The target was acyl carrier protein from Streptomyces.

Target sequence: MTAYDTLKKIFVDDLKVPDDLIAPDATLKDIEFDSLALVELTVILERDLGVEIHEDELKELATLGDMARLVDERVAQAHA

Starting nanobody binder, numbered sequentially along the chain: DVQLVESGGGLVQPGGSLRLSCAASGFTSDNYVLSWFRQAPGKEREFIGAIYRIVGYTFYADSEKGRFTISRDNSKNTLYLQMNSLRPEDTAVYYCAAEVITGRYSRRSPDYWGQGTLVTVSS

Folding the sequences together gives this model.
């Protein structure tokens, strides 16, 4: 799975975001994420991917597609 | 004990395809990364890509995008590397490697390595 597909699965399965709100161009506001949801996401990303992404980094992103790119970049750094 | 056993290497002509397998066993945790590396003669070992066991996320080194595909069979705990459009420069020993995720690390460092399987691309 791609980073985007992985995030989508986390959003639906773990964070209970309705599937129809999730798109690459969606914003955090579009999926109704608050600070608690962002913290939960960071915990899941660290647990399952072993990468550190802070809440502050996530909330500065424009779209879910940008978030997927950040995940790919952080994983790339871990494998460098 | 953790064991990683590669298979499927051999001689293939340029432009051909080959699928490598890595049988993994002996893990006490579900949370691990399985990776493919290769080492061509006289070169440093090179990361090809990885799959994250829990989520199924696949990541590829930029140099390998488009020709190589990593997949898995969770029921058999087997990792695959499908290689297409092979070229002579793909000749290398291919290694399966694993790392157990026990916490955050800034860099991946595999804990376990297979013996390697030789792929030769030559006419």
């Amino acid at each position: 799975m791609t980073a985007y597909d992985t995030l989508k699965k986390i959003f639906v399965d773990d964070l209970k975001v309705p599937d129809d709100l999730i798109a690459p161009d969606a914003t955090l506001k579009d999926i109704e994420f608050d600070s608690l949801a962002l913290v939960e996401l960071t915990v899941i990303l660290e647990r399952d991917l072993g990468v550190e992404i802070h809440e502050d980094e996530l909330k500065e992103l424009a779209t879910l597609g940008d978030m997927a790119r950040l995940v790919d970049e952080r994983v790339a750094q871990a494998h460098a | 004990d953790v064991q990683l056993v590669e298979s499927g290497g051999g001689l293939v002509q340029p432009g051909g395809s080959l699928r490598l397998s890595c049988a993994a066993s002996g893990f006490t945790s579900d949370n691990y990364v399985l990776s493919w590396f290769r080492q061509a003669p006289g070169k440093e070992r090179e990361f090809i890509g990885a799959i994250y066991r829990i989520v199924g996320y696949t990541f590829y080194a930029d140099s390998e995008k488009g020709r190589f595909t990593i997949s898995r069979d969770n029921s058999k705990n087997t990792l695959y590397l499908q290689m297409n459009s092979l070229r002579p420069e793909d000749t290398a020993v291919y290694y399966c490697a694993a790392e157990v995720i026990t916490g955050r690390y800034s860099r991946r460092s595999p804990d376990y390595w297979g013996q390697g399987t030789l792929v030769t691309v030559s006419s």

All complexes described here were modeled, so every structure and binding outcome is a prediction rather than a measurement.

## Trial 1: Tyr57→Glu

The swap Tyr57→Glu, in the binder's CDR2 loop, was predicted to bind far worse than the starting design, which remained the baseline. Tyrosine had rested against the target's Thr2, Ala3, Thr6, Leu49 and Val75 and formed a hydrogen bond with its Asp72. With glutamate, the binder could not be placed reliably. The loss of the ring, together with a negative charge brought near Asp72, was a plausible cause.

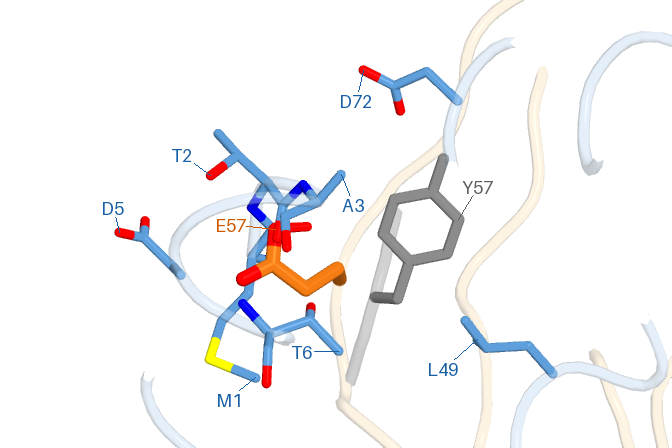
Tyr57→Glu laid onto the baseline pose, with the old side chain gray, the new one orange, and target residues, including Thr6, Leu49 and Asp72, blue. These views use one predicted model apiece and draw its polar contacts as dashes; the text goes by what most predictions agree on, which may be fewer bonds.

## Trial 2: Ile54→Lys

Ile54→Lys, also in CDR2, made the nanobody far more likely to bind, by the model. Isoleucine had offered only a hydrocarbon surface to the target's Asp48. Lysine kept that packing and added a salt bridge, which apparently outweighed the nearby positive charge of target Arg47. Binder Tyr105 also gained contact with target Val51. This variant became the baseline.

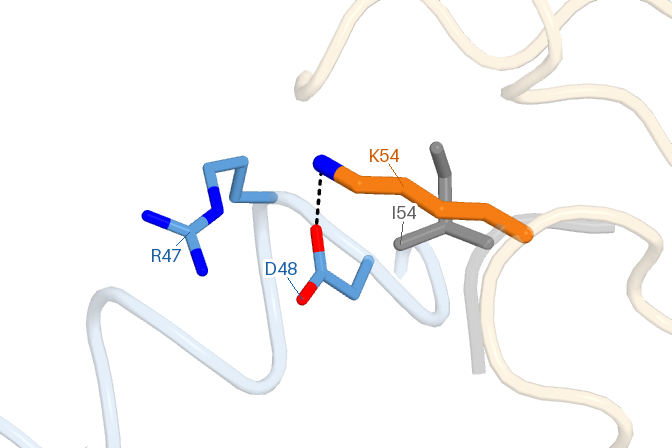
Ile54→Lys beside target Arg47 and Asp48.

## Trial 3: Tyr57→Phe

With Lys54 in place, the predicted effect of Tyr57→Phe was negative, and tyrosine was retained. Phenylalanine preserved the ring's contacts with target Thr2, Ala3, Leu49 and Val75, but had no hydroxyl to bond with Asp72. Although binder Arg108 gained a hydrogen bond to the backbone of target Gly50, the result suggested that the tyrosine hydroxyl made a contribution of its own.

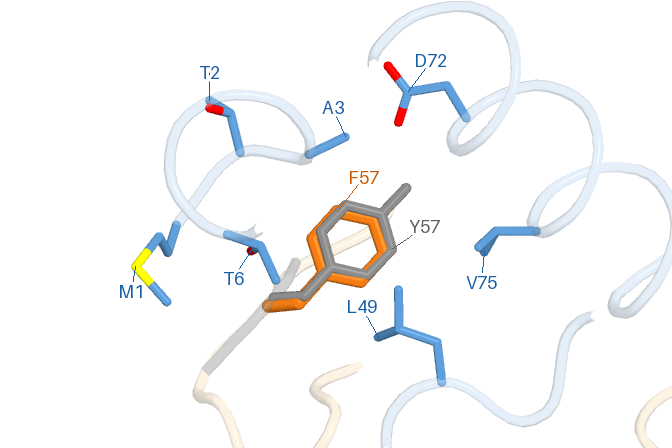
Tyr57→Phe among target residues including Ala3, Leu49, Asp72 and Val75.

## Trial 4: Val55→Ala

Val55→Ala in CDR2 left predicted binding about the same, so the baseline did not change. Valine had touched the target's Thr6 and Asp48, whereas alanine lay against Leu49. One small nonpolar contact seemed able to stand in for the others.

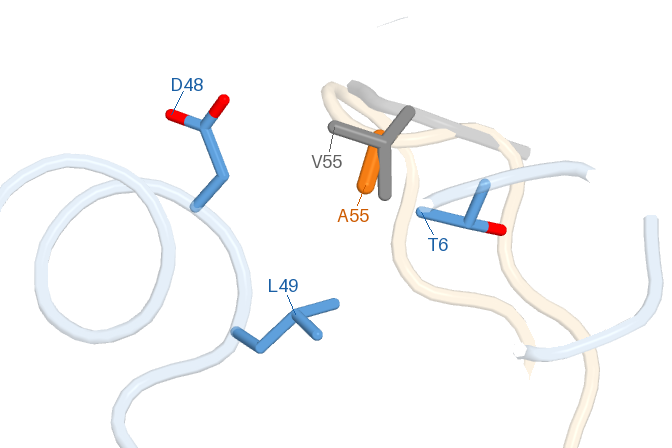
Val55→Ala with target Thr6, Asp48 and Leu49.

## Trial 5: Gly56→Ile

At the next CDR2 position, Gly56→Ile was predicted to destabilize the complex greatly and was discarded. Glycine had shared a backbone hydrogen bond with target Met1. Isoleucine lost it and only grazed Met1 and Thr6, while binder Thr58 also lost a hydrogen bond to the Met1 backbone. A new salt bridge between binder Arg104 and target Glu46 did not compensate. The branched side chain probably hindered the loop's close approach to the target's N-terminus.

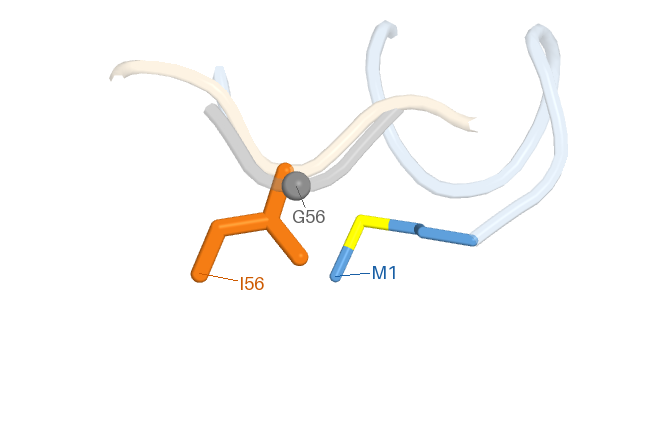
Gly56→Ile next to target Met1.

## Trial 6: Tyr52→Ile

The CDR2 variant Tyr52→Ile was predicted to bind far worse and was not kept. Tyrosine had packed against target Leu49 and Val75 and hydrogen-bonded to His79, but the shorter isoleucine reached only Leu49. Surrounding contacts shifted too: binder Val33 and Glu99 engaged His79, binder Phe47 moved from His79 to Ala80, and binder Tyr57 lost Leu49. The ring at position 52 thus appeared to help organize its neighbors.

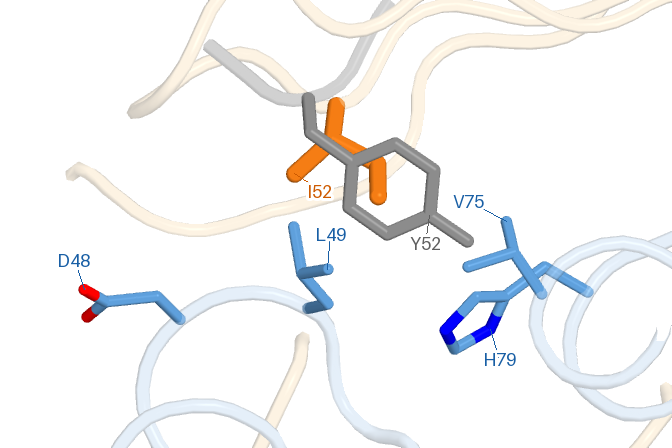
Tyr52→Ile facing target Asp48, Leu49, Val75 and His79.

## Trial 7: Phe59→Ala

By the model, Phe59→Ala in CDR2 made binding less likely, and the baseline stood. Phenylalanine had covered Val75, Ala76 and His79 on the target's C-terminal helix. Alanine merely brushed Val75, its methyl group presumably too small to bury that surface.

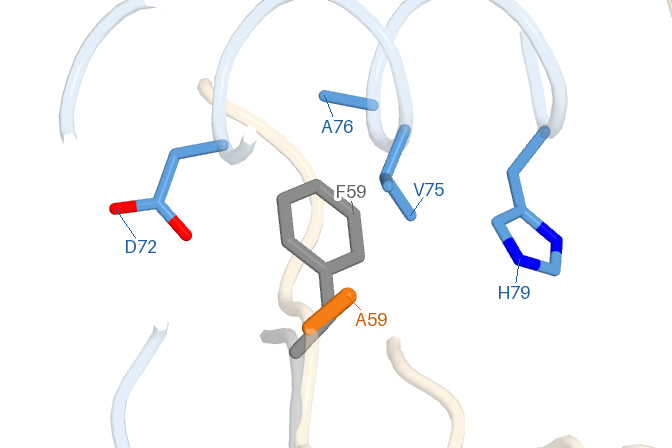
Phe59→Ala with target Asp72, Val75, Ala76 and His79.

## Trial 8: Val55→Phe

Val55→Phe had a strongly negative predicted effect, so valine stayed. Valine had fitted against target Thr6 and Asp48, but the variant gave no dependable pose from which to read new contacts. Since alanine had been tolerated here, the simplest inference was that the site lacked room for an aromatic ring.

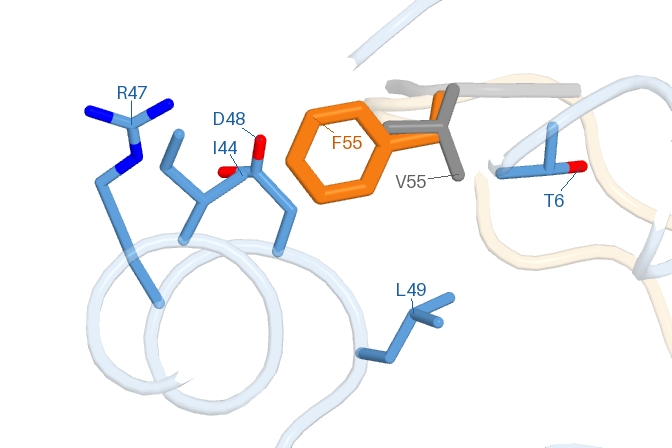
Val55→Phe laid onto the baseline pose, near target Thr6, Ile44, Arg47, Asp48 and Leu49.

## Trial 9: Gly56→Thr

With Gly56→Thr, the nanobody was far less likely to bind, by the model, and the swap was dropped. Threonine preserved the backbone hydrogen bond with target Met1, and binder Val55 gained contact with target Leu49. Yet binder Thr58 again lost a hydrogen bond to the Met1 backbone. Glycine can adopt backbone angles that are costly for other residues, and that freedom may have helped position Thr58.

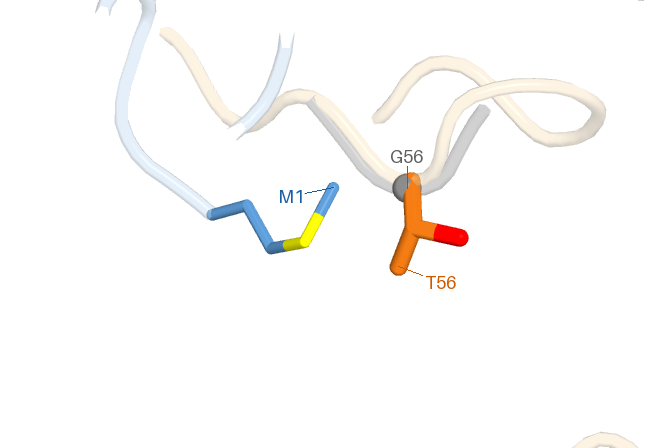
Gly56→Thr beside target Met1.

## Trial 10: Tyr52→Lys

Tyr52→Lys was predicted to destabilize the complex severely and was set aside. Tyrosine's contacts with target Leu49, Val75 and His79 disappeared, and the binder took a different pose, in which lysine formed a salt bridge with target Glu55. The original, largely nonpolar site probably suited a charged group poorly. Unlike the bridge made by Lys54, this one came at the expense of the existing interface.

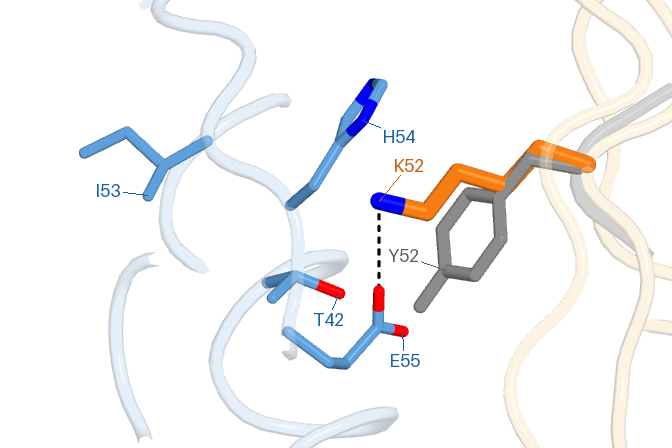
Tyr52→Lys with the old binder laid onto the new pose, near target Thr42, Ile53, His54 and Glu55.

## Trial 11: Tyr52→Met

The predicted effect of Tyr52→Met was strongly negative, leaving the baseline unchanged. Methionine reached all three of tyrosine's target partners, Leu49, Val75 and His79, but made no hydrogen bond to the histidine. Binder Glu99 bonded to His79 instead, while binder Phe47, Tyr57 and Phe59 lost contact with target His79, Leu49 and Ala76, respectively. A flexible nonpolar chain seemed a poor substitute for a rigid ring with a polar tip.

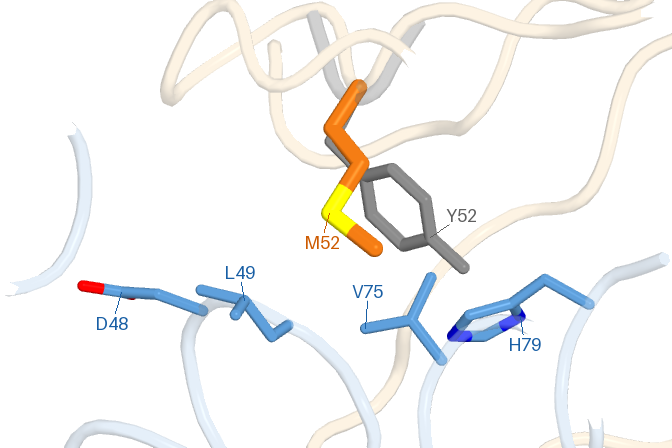
Tyr52→Met with target Asp48, Leu49, Val75 and His79.

## Trial 12: Tyr105→Ser

In the binder's CDR3 loop, Tyr105→Ser was predicted to stabilize the complex, and it joined Lys54 in the baseline. Tyrosine had hydrogen-bonded to target Glu46 and lain against Glu46, Val51 and Glu52. Serine only skimmed target Gly50, while binder Arg104 gained packing against Glu46. The contacts did not readily explain the improvement, since more was visibly lost than gained.

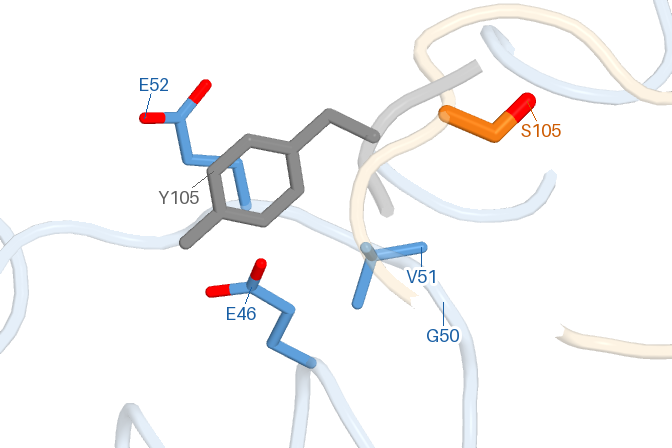
Tyr105→Ser near target Glu46, Gly50, Val51 and Glu52.

## Trial 13: Ser106→Thr

The adjacent CDR3 swap, Ser106→Thr, was predicted to bind about as well as the new baseline and was not carried forward. Both residues made only glancing contact with target Gln77 and Ala78, so the added methyl group probably had little to act on.

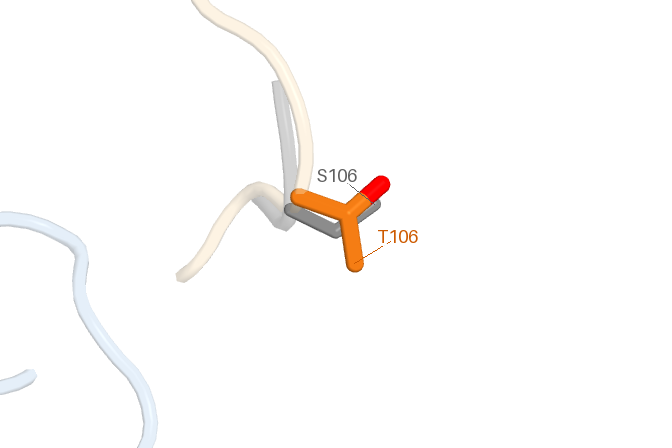
Ser106→Thr, with no target residue close enough to be drawn.

## Trial 14: Gly56→Glu

The Gly56→Glu variant was predicted to bind worse, and glycine remained. As with threonine, the backbone bond to target Met1 survived and binder Val55 gained target Leu49, but binder Thr58 lost a hydrogen bond to Met1. All three replacements for glycine shared that loss despite their different chemistry, suggesting that the difficulty lay in having a side chain here at all.

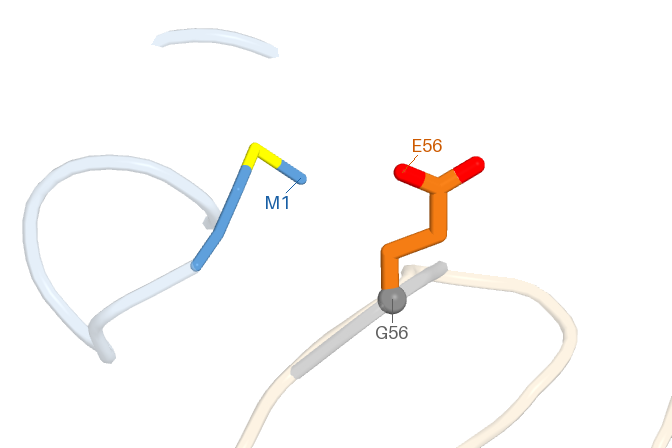
Gly56→Glu alongside target Met1.

## Trial 15: Tyr52→Leu

Tyr52→Leu made binding far less likely, by the model, and was rejected. Like isoleucine, leucine kept contact with target Leu49 but gave up Val75 and the hydrogen bond to His79. Among several other shifts, binder Arg108 lost its backbone bond with target Ala78. None of the four replacements had reproduced tyrosine's combination of packing and hydrogen bonding, although none separated the value of the ring from that of the hydroxyl.

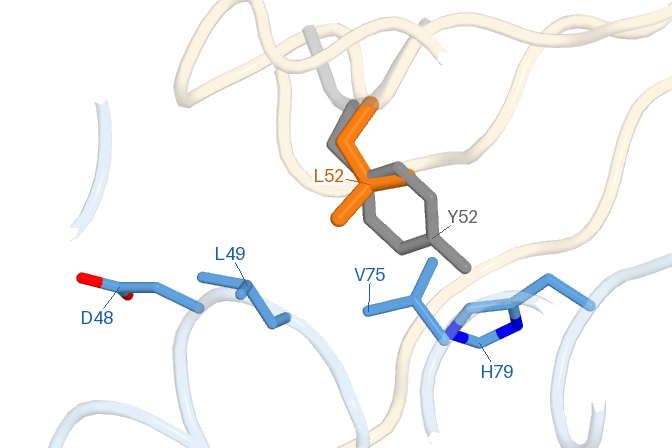
Tyr52→Leu facing target Asp48, Leu49, Val75 and His79.

## Trial 16: Ile101→Leu

For Ile101→Leu in CDR3, the predicted effect was positive, and the swap entered the baseline alongside Lys54 and Ser105. Both isomers only brushed the target stretch from Arg47 to Gly50. Elsewhere, however, binder Val55 gained packing against target Leu49, and binder Arg108 formed a hydrogen bond to the backbone of target Gly50. Moving the side chain's branch point may have helped indirectly, by letting nearby residues settle.

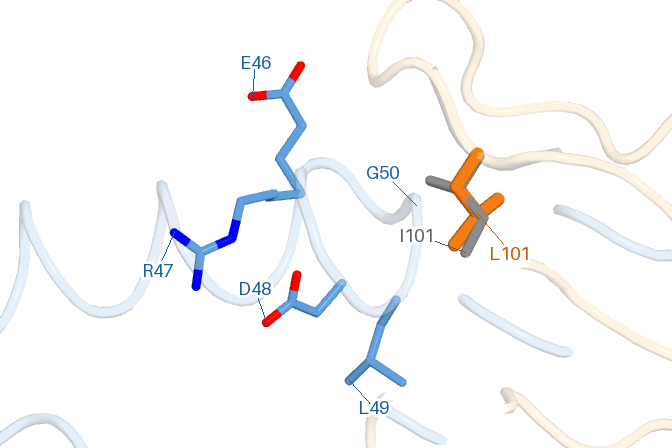
Ile101→Leu beside target Glu46 through Gly50.

## Trial 17: Arg108→Glu

Arg108→Glu, a charge reversal in CDR3, was predicted to destabilize the complex and was not adopted. Arginine had rested on target Ala78 and His79 and made hydrogen bonds to the backbones of Gly50 and Ala78. Glutamate held no consistent contact with the target. Because arginine had formed no salt bridge, its reach and its ability to donate hydrogen bonds were plausibly what mattered.

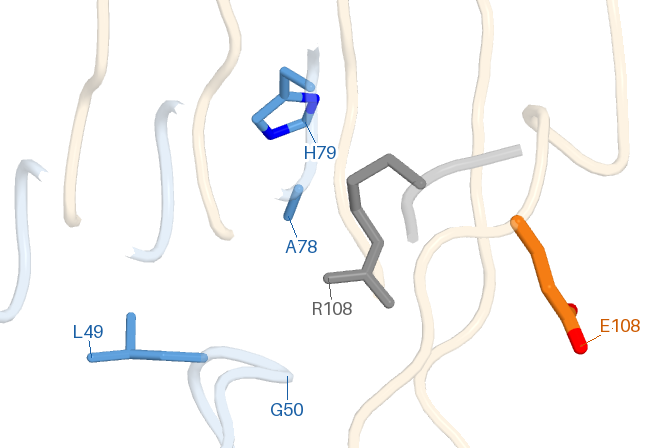
Arg108→Glu with target Leu49, Gly50, Ala78 and His79.

## Trial 18: Leu101→Val

With Leu101→Val, the nanobody was predicted to bind worse, so leucine was kept. The shorter valine lost leucine's light touch on target Leu49. Both contacts that had arrived with leucine also vanished, those of binder Val55 with Leu49 and binder Arg108 with Gly50, although binder Ser105 gained a backbone bond to Gly50. Valine and isoleucine both branch next to the backbone, a shape that may have suited this loop less well.

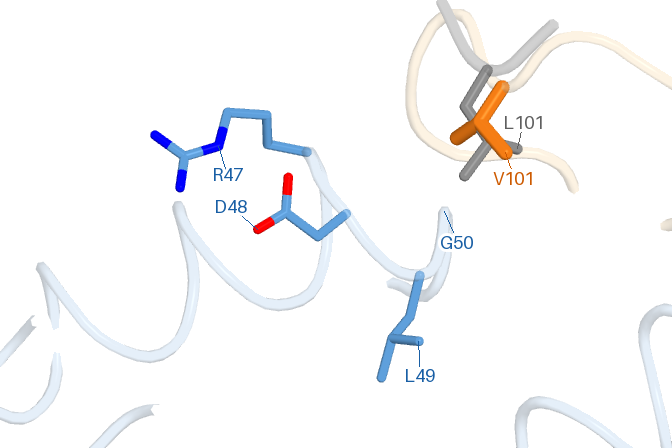
Leu101→Val near target Arg47, Asp48, Leu49 and Gly50.

## The final design and the target's preferences

The best design of the series carried Ile54→Lys, Ile101→Leu and Tyr105→Ser. It was predicted to bind far better than the starting nanobody, and its interface was modeled with confidence.

Final sequence: DVQLVESGGGLVQPGGSLRLSCAASGFTSDNYVLSWFRQAPGKEREFIGAIYRKVGYTFYADSEKGRFTISRDNSKNTLYLQMNSLRPEDTAVYYCAAEVLTGRSSRRSPDYWGQGTLVTVSS

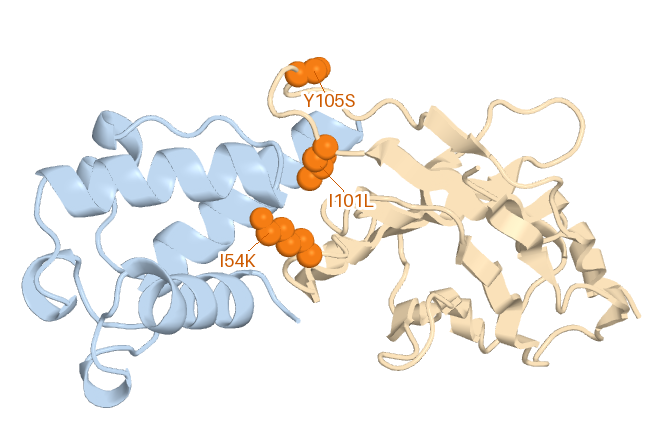
The whole final complex, with the target pale blue, the binder pale orange, and side chains that differ from the start shown as orange spheres.

The predictions favored a binder whose CDR2 aromatic residues covered the target surface around Leu49, Val75 and His79. Tyrosine was preferred at binder positions 52 and 57, where it combined packing with hydrogen bonds to target His79 and Asp72, respectively, and phenylalanine at 59 covered the C-terminal helix. Around these rings, the models favored lysine at 54 to pair with target Asp48, a small nonpolar residue at 55, and glycine at 56 to bond with target Met1 alongside binder Thr58. In CDR3, they preferred arginine at 108 to reach the target backbone, leucine at 101 and, for unclear reasons, serine over tyrosine at 105. Position 106 accepted serine or threonine.

The changes to avoid, by these predictions, were removing those CDR2 rings or the Tyr57 hydroxyl, putting a bulky ring at 55, adding a side chain at 56, using isoleucine or valine at 101, and reversing the charge at 108. A new charge was favored only where it met an opposite charge while leaving the existing packing intact.